# Shaping a nanobody against a YmaF family protein

The target was a YmaF family protein from bacteria of the order Eubacteriales. The site lay across its beta strands and neighbouring loops, where exposed backbone sat among charged and hydrophobic side chains.

Target sequence: MPMPDGQHVHFFSGETSYEYGHLHRYQGYTGPAVGQGLAHTHRIRVITTVELGHDHLIDVETGPGIATAGGHVHEFRGVTSISGRPPHSHRFRNVTGPPIPTMYGQAQDAGTQE

Starting nanobody: QVQLQESGGGLVQAGGSLRLSCAASGRTRSIYTVGWFRQAPGKEREFVAAIKWYSGSTNYADSVKGRFTISRDNAKNTVYLQMNSLKPEDTAVYYCAALGIQNFDDEYDYWGQGTQVTVSS

Folding the sequences together gives this model.
């Protein structure tokens, strides 16, 4: 759904590429929409699961909105921060869920209250 | 849920050097950026330097480029500010601050209490 009058976020989740004998999982809510209309984007910042004693940061901007029956979604992809022994990274690529409005209630609980 | 403790301030003569430390504790995995700010009496607090927690990339105010270096010791959750070629105008209370991963409005979430740096002529 385009954002003519309301701010929103998207839930996302996924697995990284398999590297060095393992992968990591991730999930969270994006930052707020930036930009206008369907072409807006979101920031994804999340720490992956801890695997084999380490984790990675995912920190990317999504692509623009892609119209769907449920509103819109965003593709995101990239490479994680370098971590682990030996130092390495993982690739990721996925699509968010539909928009979740943030203007009509209490603050979202994802990743900001721990 | 992140606590920051500065140390290393003091009195130093112009041209001298000083190293500040910022020890982070608590939920340090949630840190995105650590920055140093300073405030002289009667002036607004100003940005000095920052380092991204995971990547190590750095950013400096123009007034300190080439003289100050920010760095991080991964094993100790500590950020350092090496201050060389100090000038009297560097005199200020220096604050360490941290920006959390989920803070998208770029206002730093956590602040230390500050450490005084005084540069005499």
């Amino acid at each position: 759904m385009p954002m003519p009058d309301g701010q929103h976020v998207h839930f996302f989740s996924g697995e990284t590429s398999y590297e060095y004998g393992h992968l990591h999982r991730y999930q969270g809510y994006t930052g707020p929409a930036v930009g206008q209309g369907l072409a807006h984007t979101h920031r994804i910042r999340v720490i992956t699961t801890v695997e084999l004693g380490h984790d990675h940061l995912i920190d990317v901007e999504t692509g623009p909105g892609i119209a769907t029956a449920g509103g819109h979604v965003h593709e995101f992809r990239g490479v994680t921060s370098i971590s682990g022994r030996p130092p390495h990274s993982h690739r990721f690529r996925n699509v968010t869920g539909p928009p979740i409005p943030t203007m009509y209630g209490q603050a979202q609980d994802a990743g900001t209250q721990e | 849920q992140v606590q920051l403790q500065e140390s290393g301030g003091g009195l130093v003569q112009a041209g001298g050097s000083l190293r500040l430390s910022c020890a982070a504790s608590g939920r340090t995995r949630s840190i995105y950026t650590v920055g140093w700010f300073r405030q002289a009496p009667g002036k607004e607090r100003e940005f000095v330097a920052a380092i991204k927690w995971y990547s190590g990339s750095t950013n400096y105010a123009d007034s300190v480029k080439g003289r100050f270096t920010i760095s991080r010791d991964n094993a100790k959750n500590t950020v350092y500010l090496q201050m060389n070629s100090l000038k009297p105008e560097d005199t200020a209370v220096y604050y360490c601050a941290a920006l959390g991963i989920q803070n998208f409005d770029d206002e730093y979430d956590y602040w230390g209490q500050g450490t005084q740096v005084t540069v005499s002529s």

All structures and outcomes here were computed rather than measured, with each substitution judged by how the predicted interface responded. Residues are numbered sequentially along each chain, without an antibody numbering scheme.

In the starting model, the binder's CDR3 loop, from Ile101 to Phe104, ran alongside target Arg45. Tyr32 in CDR1 met target Arg45 and Asp59, while Tyr54 in CDR2 rested on target Ile47 and Leu57. Binder Arg27 and Arg29 formed salt bridges with target Glu114 and Asp55, respectively. Each round modified the current lead, the best design up to that point, and was compared with it.

Round 1. With I101P and F104Y in CDR3, predicted binding improved, and both were carried forward. Pro101 kept isoleucine's contacts with target Arg45 and Ile47 and added a backbone hydrogen bond to Arg45. Tyr104 lay roughly where phenylalanine had, but also hydrogen-bonded to the backbone of target Tyr29 and Arg45. Elsewhere, binder Tyr32 and Tyr54 gained hydrogen bonds to target Arg43 and Asp55, respectively. Proline may have stiffened the loop while the new hydroxyl anchored it, though their contributions could not be separated.

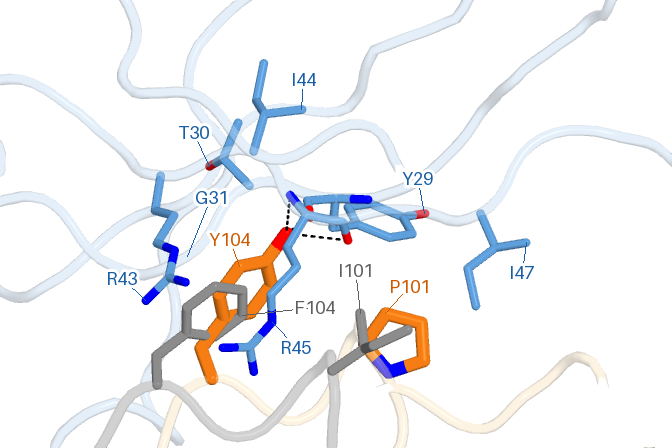
F104Y and I101P near target Tyr29, Arg45 and Ile47, with old side chains in gray, new ones in orange and target residues in blue. The close-ups each come from a single predicted structure, whose polar contacts are dashed; some don't hold up in repeat predictions, and the text doesn't count them.

Round 2. The pair I31T in CDR1 and L99K in CDR3 ranked far worse. The variant could not be placed reliably on the target. Binder Ile31 had only grazed target Ile47, and Leu99 had made no consistent contact, so the contacts did not explain the drop. A charge at the base of CDR3 may have disturbed the loop.

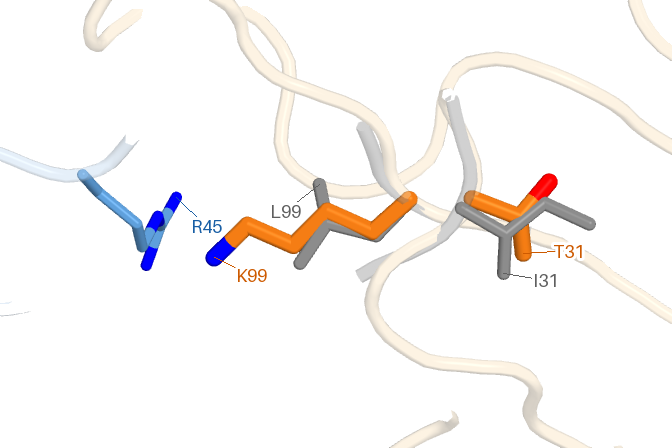
I31T and L99K overlaid on the earlier pose, with target Arg45.

Round 3. Combining Y32K, G100P and Y104L sharply reduced predicted binding, leaving no dependable model of the complex. Lysine put a positive charge where binder Tyr32 had met target Arg43 and Arg45, and leucine lacked the hydroxyl of Tyr104. Proline also restricted a flexible glycine position close to target Arg45. Any of these could have contributed.

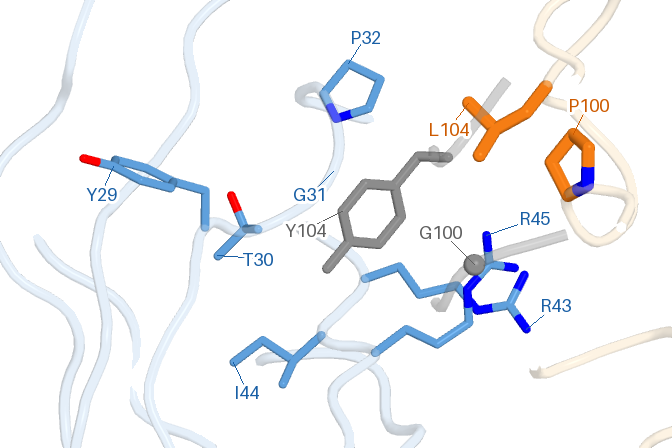
Y104L and G100P superimposed on the earlier pose, near target Tyr29, Gly31 and Arg45.

Round 4. Q102F and N103V in CDR3 were together predicted to be strongly deleterious, and no clear binding mode emerged. Binder Gln102 had hydrogen-bonded to the backbone of target Tyr29 and Arg45, which a phenylalanine side chain cannot do. Asn103 had bonded to target Arg45 through its own backbone, so any harm from valine was probably less direct.

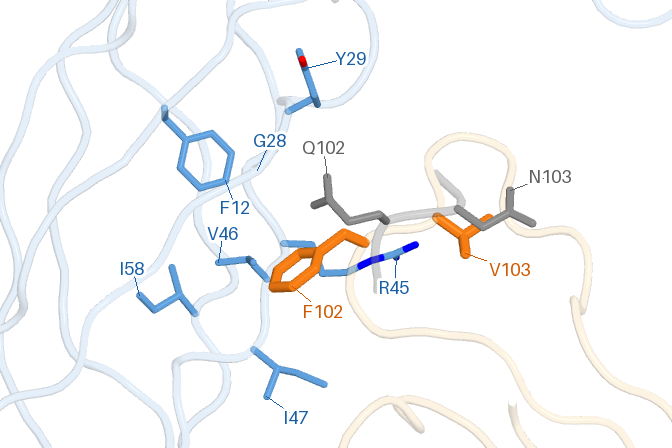
Q102F and N103V laid over the earlier pose, with target Phe12, Tyr29 and Arg45.

Round 5. The predicted effect of R29Y, Y104L and D106N was strongly negative. In the current lead, binder Arg29 lay against target Val50, Tyr104 bonded to the target backbone, and Asp106 formed a salt bridge with target Arg45. The variant's placement was uncertain, plausibly because it had surrendered both a hydroxyl and a complementary charge.

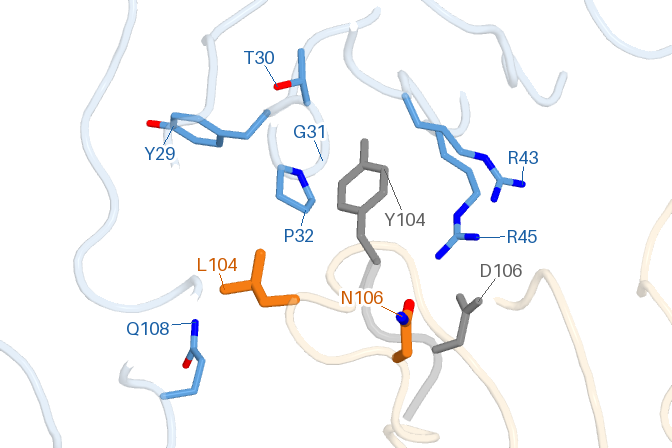
Y104L and D106N mapped onto the earlier pose, beside target Gly31, Arg43 and Arg45.

Round 6. A variant carrying Y32L and Y104W ranked far worse and gave no trustworthy pose. Leucine could not reproduce the hydrogen bonds from binder Tyr32 to target Arg43 and Asp59. Tryptophan kept position 104 aromatic, but its larger ring may have fitted poorly against target Thr30 and Gly31.

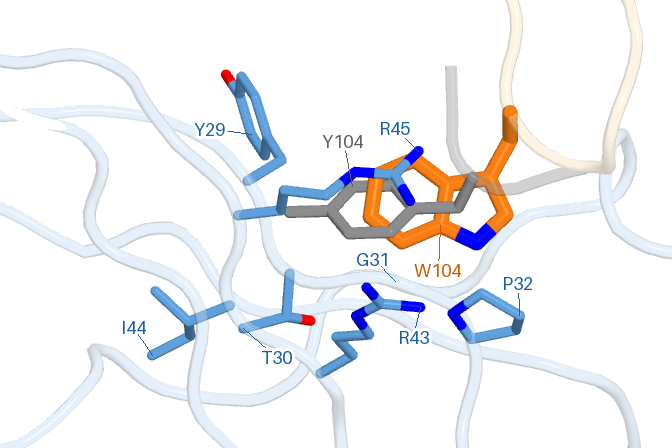
Y104W overlaid on the earlier pose, near target Thr30, Gly31 and Arg45.

Round 7. Predicted binding was greatly reduced by Y54L with Y104R, and the nanobody's position became uncertain. Binder Tyr54 had covered target Ile47, His56 and Leu57 and hydrogen-bonded to Asp55; leucine offered only the hydrophobic part of that chemistry. Arg104 may also have been repelled by target Arg43 and Arg45, which the tyrosine had touched.

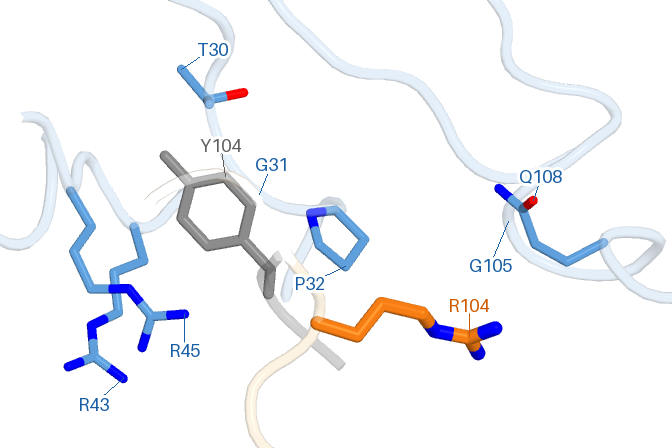
Y104R superimposed on the earlier pose, beside target Gly31, Arg43 and Arg45.

Round 8. S30V and Q102D had a large negative predicted effect, with no convincing complex. Binder Ser30 had only brushed target Ile47, making Gln102 the likelier loss. Aspartate is shorter than glutamine and lacks its amide donor, so it may have failed to engage the backbone of target Tyr29 and Arg45.

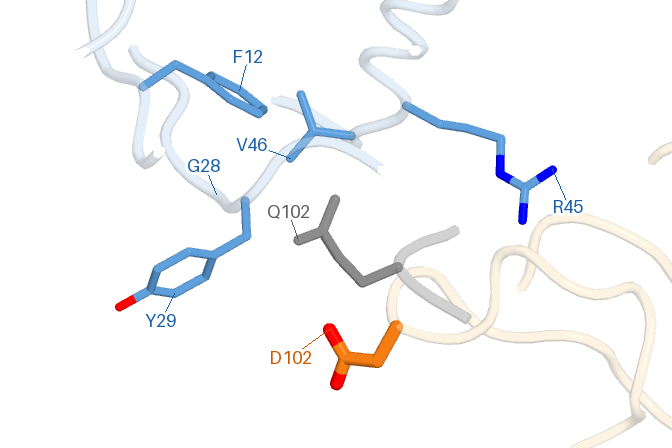
Q102D laid over the earlier pose, with target Gly28, Tyr29 and Arg45.

Round 9. The CDR1 substitutions R29I and I31D ranked far worse. Binder Arg29 had leaned on target Val50, and Ile31 had skimmed target Ile47. Those modest contacts offered little explanation, and the variant had no reliable pose, although an aspartate near target Ile47 and Asp55 could have been unfavorable.

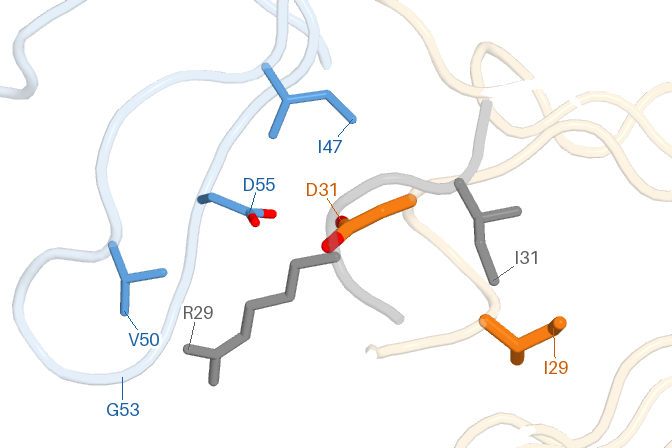
R29I and I31D mapped onto the earlier pose, near target Ile47, Val50 and Asp55.

Round 10. Pairing P101R with Y104L was predicted to be highly deleterious, and the binding mode was left unresolved. Compact Pro101, which had nestled against target Arg45 and Ile47, became long and positively charged, while position 104 lost its ring and hydroxyl. Both changes probably loosened the fit around target Arg45.

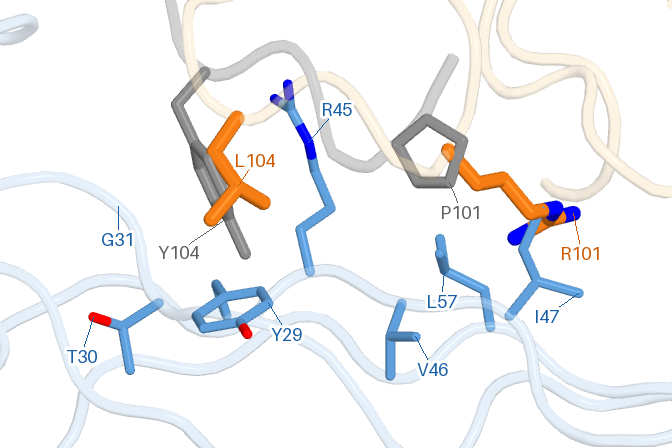
Y104L and P101R overlaid on the earlier pose, with target Tyr29, Arg45 and Ile47.

Round 11. I31T, Y32F and Y104R together greatly reduced predicted binding, yielding no credible placement. Binder Ile31 had been peripheral, but both tyrosines had hydrogen-bonded to the target. Phe32 kept the ring without the hydroxyl, and Arg104 again brought a potentially repulsive charge toward target Arg43 and Arg45.

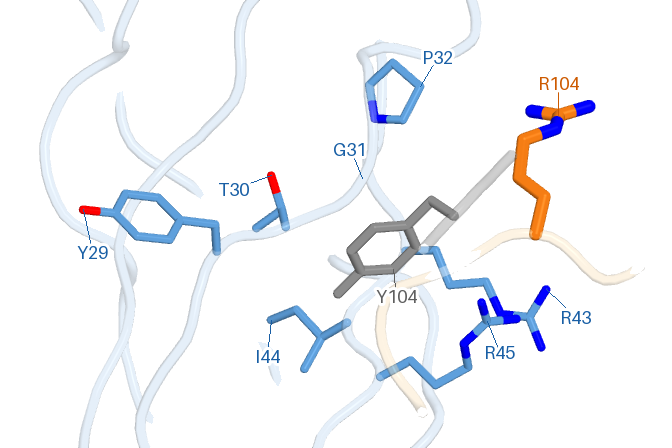
Y104R superimposed on the earlier pose, near target Tyr29, Arg43 and Arg45.

Round 12. With R29W and Q102L, the design ranked far worse and could not be positioned with confidence. Tryptophan added rigid bulk where binder Arg29 had met target Val50. Leucine, although close to glutamine in size, had no polar side-chain group for the target backbone, consistent with a need for an amide at position 102.

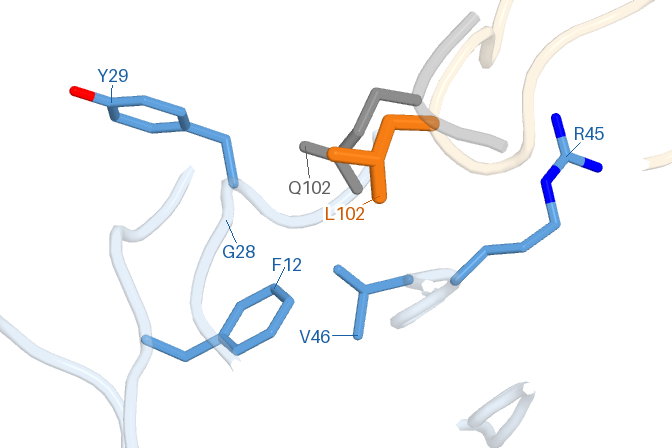
Q102L laid over the earlier pose, with target Phe12, Tyr29 and Arg45.

Round 13. For Y32Q plus Y54N, the predicted effect was strongly negative. No dependable pose remained, even with CDR3 intact. Both amides could still form hydrogen bonds, but they probably lacked the reach and flat surface with which the tyrosines had covered target Arg45, Ile47 and Leu57.

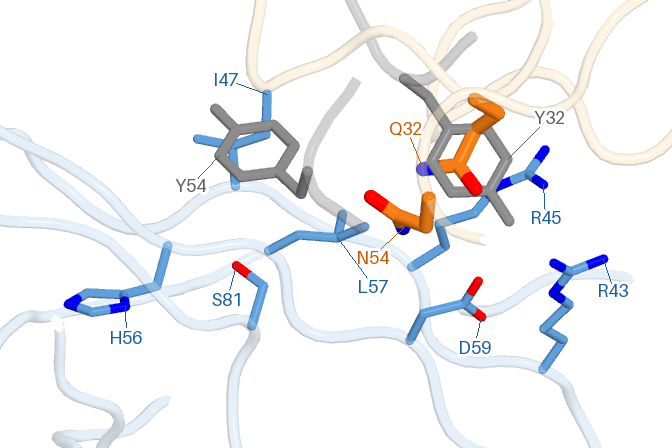
Y32Q and Y54N with target Arg43, Arg45, Ile47, Leu57 and Asp59.

Round 14. The combination I31T, Y54H and E107R ranked better and became the current lead. His54 preserved tyrosine's hydrogen bond to target Asp55 and its contacts with Ile47, His56 and Leu57, suggesting that a smaller polar ring sufficed. Thr31, like isoleucine, only grazed target Ile47, and CDR3 position 107 made no consistent contact before or after. Binder Gln102 gained contact with target Gly28, but no single substitution could be credited. Since I31T was tolerated here, its partners were the likelier causes in rounds 2 and 11.

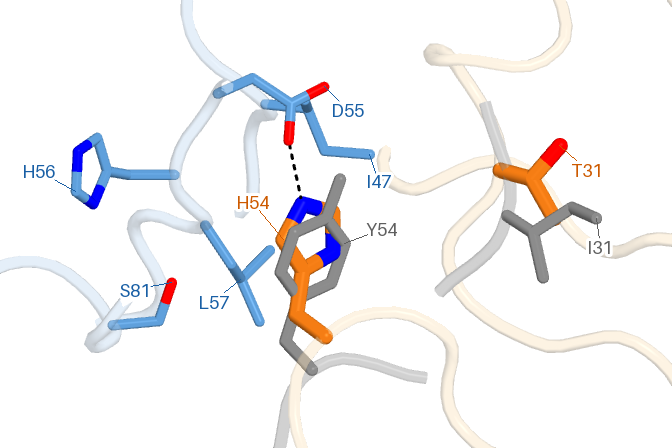
Y54H and I31T beside target Ile47, Asp55, His56 and Leu57.

Round 15. T33A and G100D were jointly predicted to be beneficial, and both were kept. Binder position 33 still had no regular target partner, and Asp100, like glycine, only brushed target Arg45. The pose shifted, however: binder Arg29 now lay against target Ile47 and hydrogen-bonded to the backbone of Ile47 and Thr48, while binder His54 lost its contact with that isoleucine. The benefit may therefore have come indirectly, through loop positioning.

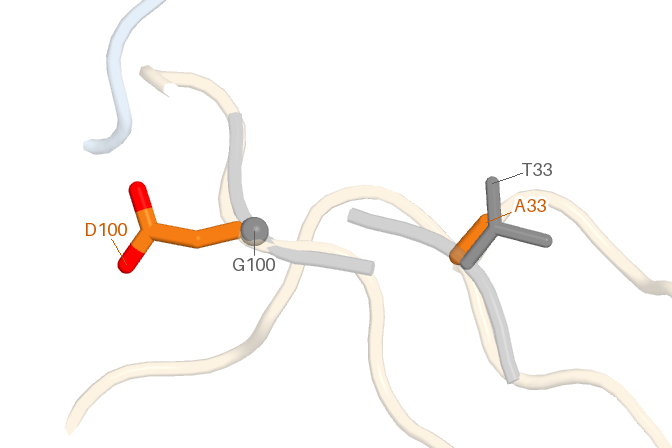
G100D and T33A, with no target residue near enough to be drawn.

Round 16. Predicted binding was much reduced by T28A and Y32N in CDR1. Ala28 lost threonine's faint contact with target Val50. Where Tyr32 had bonded to target Arg43 and pressed against Arg45 and Leu57, the shorter asparagine lost the bond and scarcely reached the other residues. The pose moved, and binder Arg29 lost its newly gained contacts, suggesting that the ring had helped seat the whole loop.

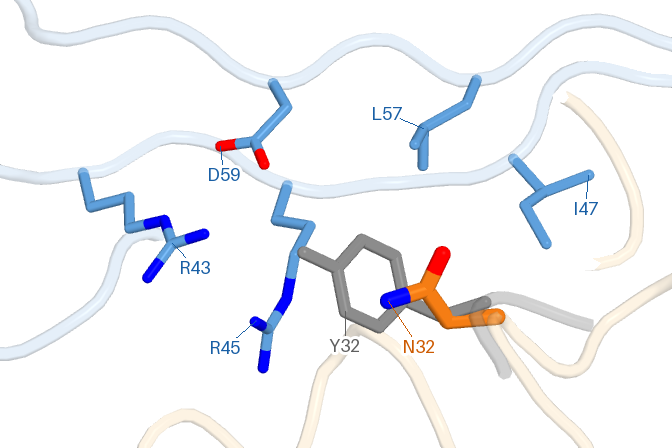
Y32N near target Arg43, Arg45 and Leu57.

Round 17. Introducing P101Q and Y104N made the design rank far worse, with no well-defined complex. Binder Pro101 had fitted along target Arg45, Val46 and Ile47, while Tyr104 had spanned target Tyr29 to Gly31 as well as Arg43 and Arg45. Flexible glutamine and short asparagine probably could not recreate that fit.

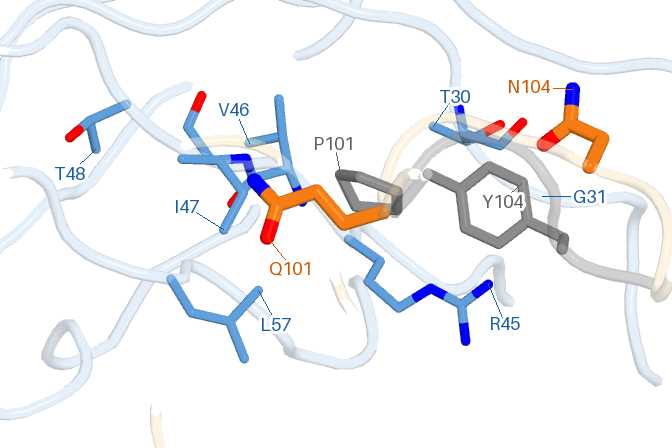
Y104N and P101Q mapped onto the earlier pose, with target Gly31, Arg45 and Ile47.

Round 18. N103T with Y104H was predicted to be strongly deleterious. Thr103 retained the backbone hydrogen bond to target Arg45, but His104 touched only target Gly31 and lost tyrosine's bonds to the target backbone. As the pose shifted, binder Arg29, Tyr32 and Gln102 also lost contacts. Histidine had served at position 54, yet appeared too short here.

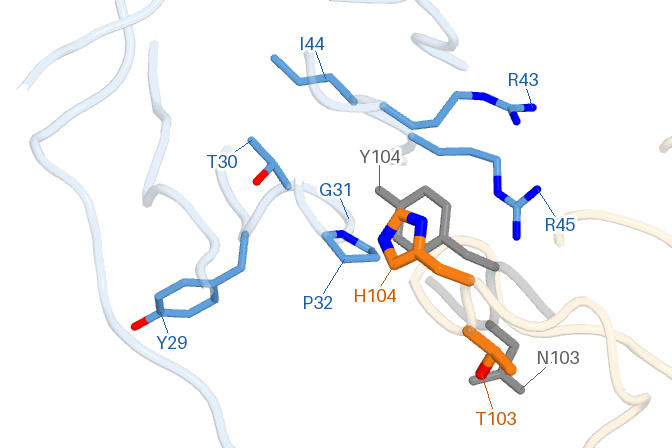
Y104H and N103T beside target Tyr29, Gly31 and Arg45.

The best design overall came from round 15 and ranked far better than the start. It carried I31T, T33A, Y54H, G100D, I101P, F104Y and E107R, and its interface was predicted with confidence.

Final nanobody: QVQLQESGGGLVQAGGSLRLSCAASGRTRSTYAVGWFRQAPGKEREFVAAIKWHSGSTNYADSVKGRFTISRDNAKNTVYLQMNSLKPEDTAVYYCAALDPQNYDDRYDYWGQGTQVTVSS

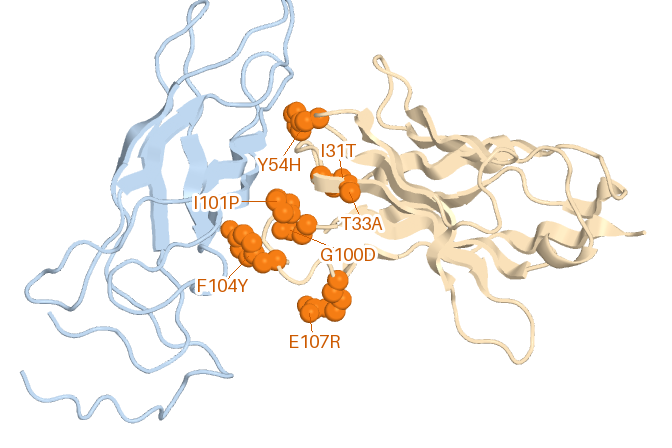
The whole final complex, with the target in pale blue, the binder in pale orange and side chains that differ from the start as orange spheres.

The predictions favored a CDR3 fitted around target Arg45 and the nearby backbone. That meant compact Pro101, an amide at Gln102, a backbone hydrogen bond from position 103, the ring and hydroxyl of Tyr104, and a salt bridge from Asp106. In the other loops, they favored Tyr32 against target Arg43, Arg45 and Leu57, and a polar ring at position 54, where histidine finally bonded to target Asp55 and Ser81. Binder Arg29 reached the backbone of target Ile47 and Thr48, while binder Ser30 bonded to target Asp55.

The predictions argued against replacing binder Tyr32, Gln102 or Tyr104, even with similar residues, and against placing positive charge at positions 32, 101 or 104, beside the target's arginines. Because substitutions always came in groups, these preferences remained inferences. The designs that ranked better preserved the central rings and backbone hydrogen bonds while adjusting the loops around them.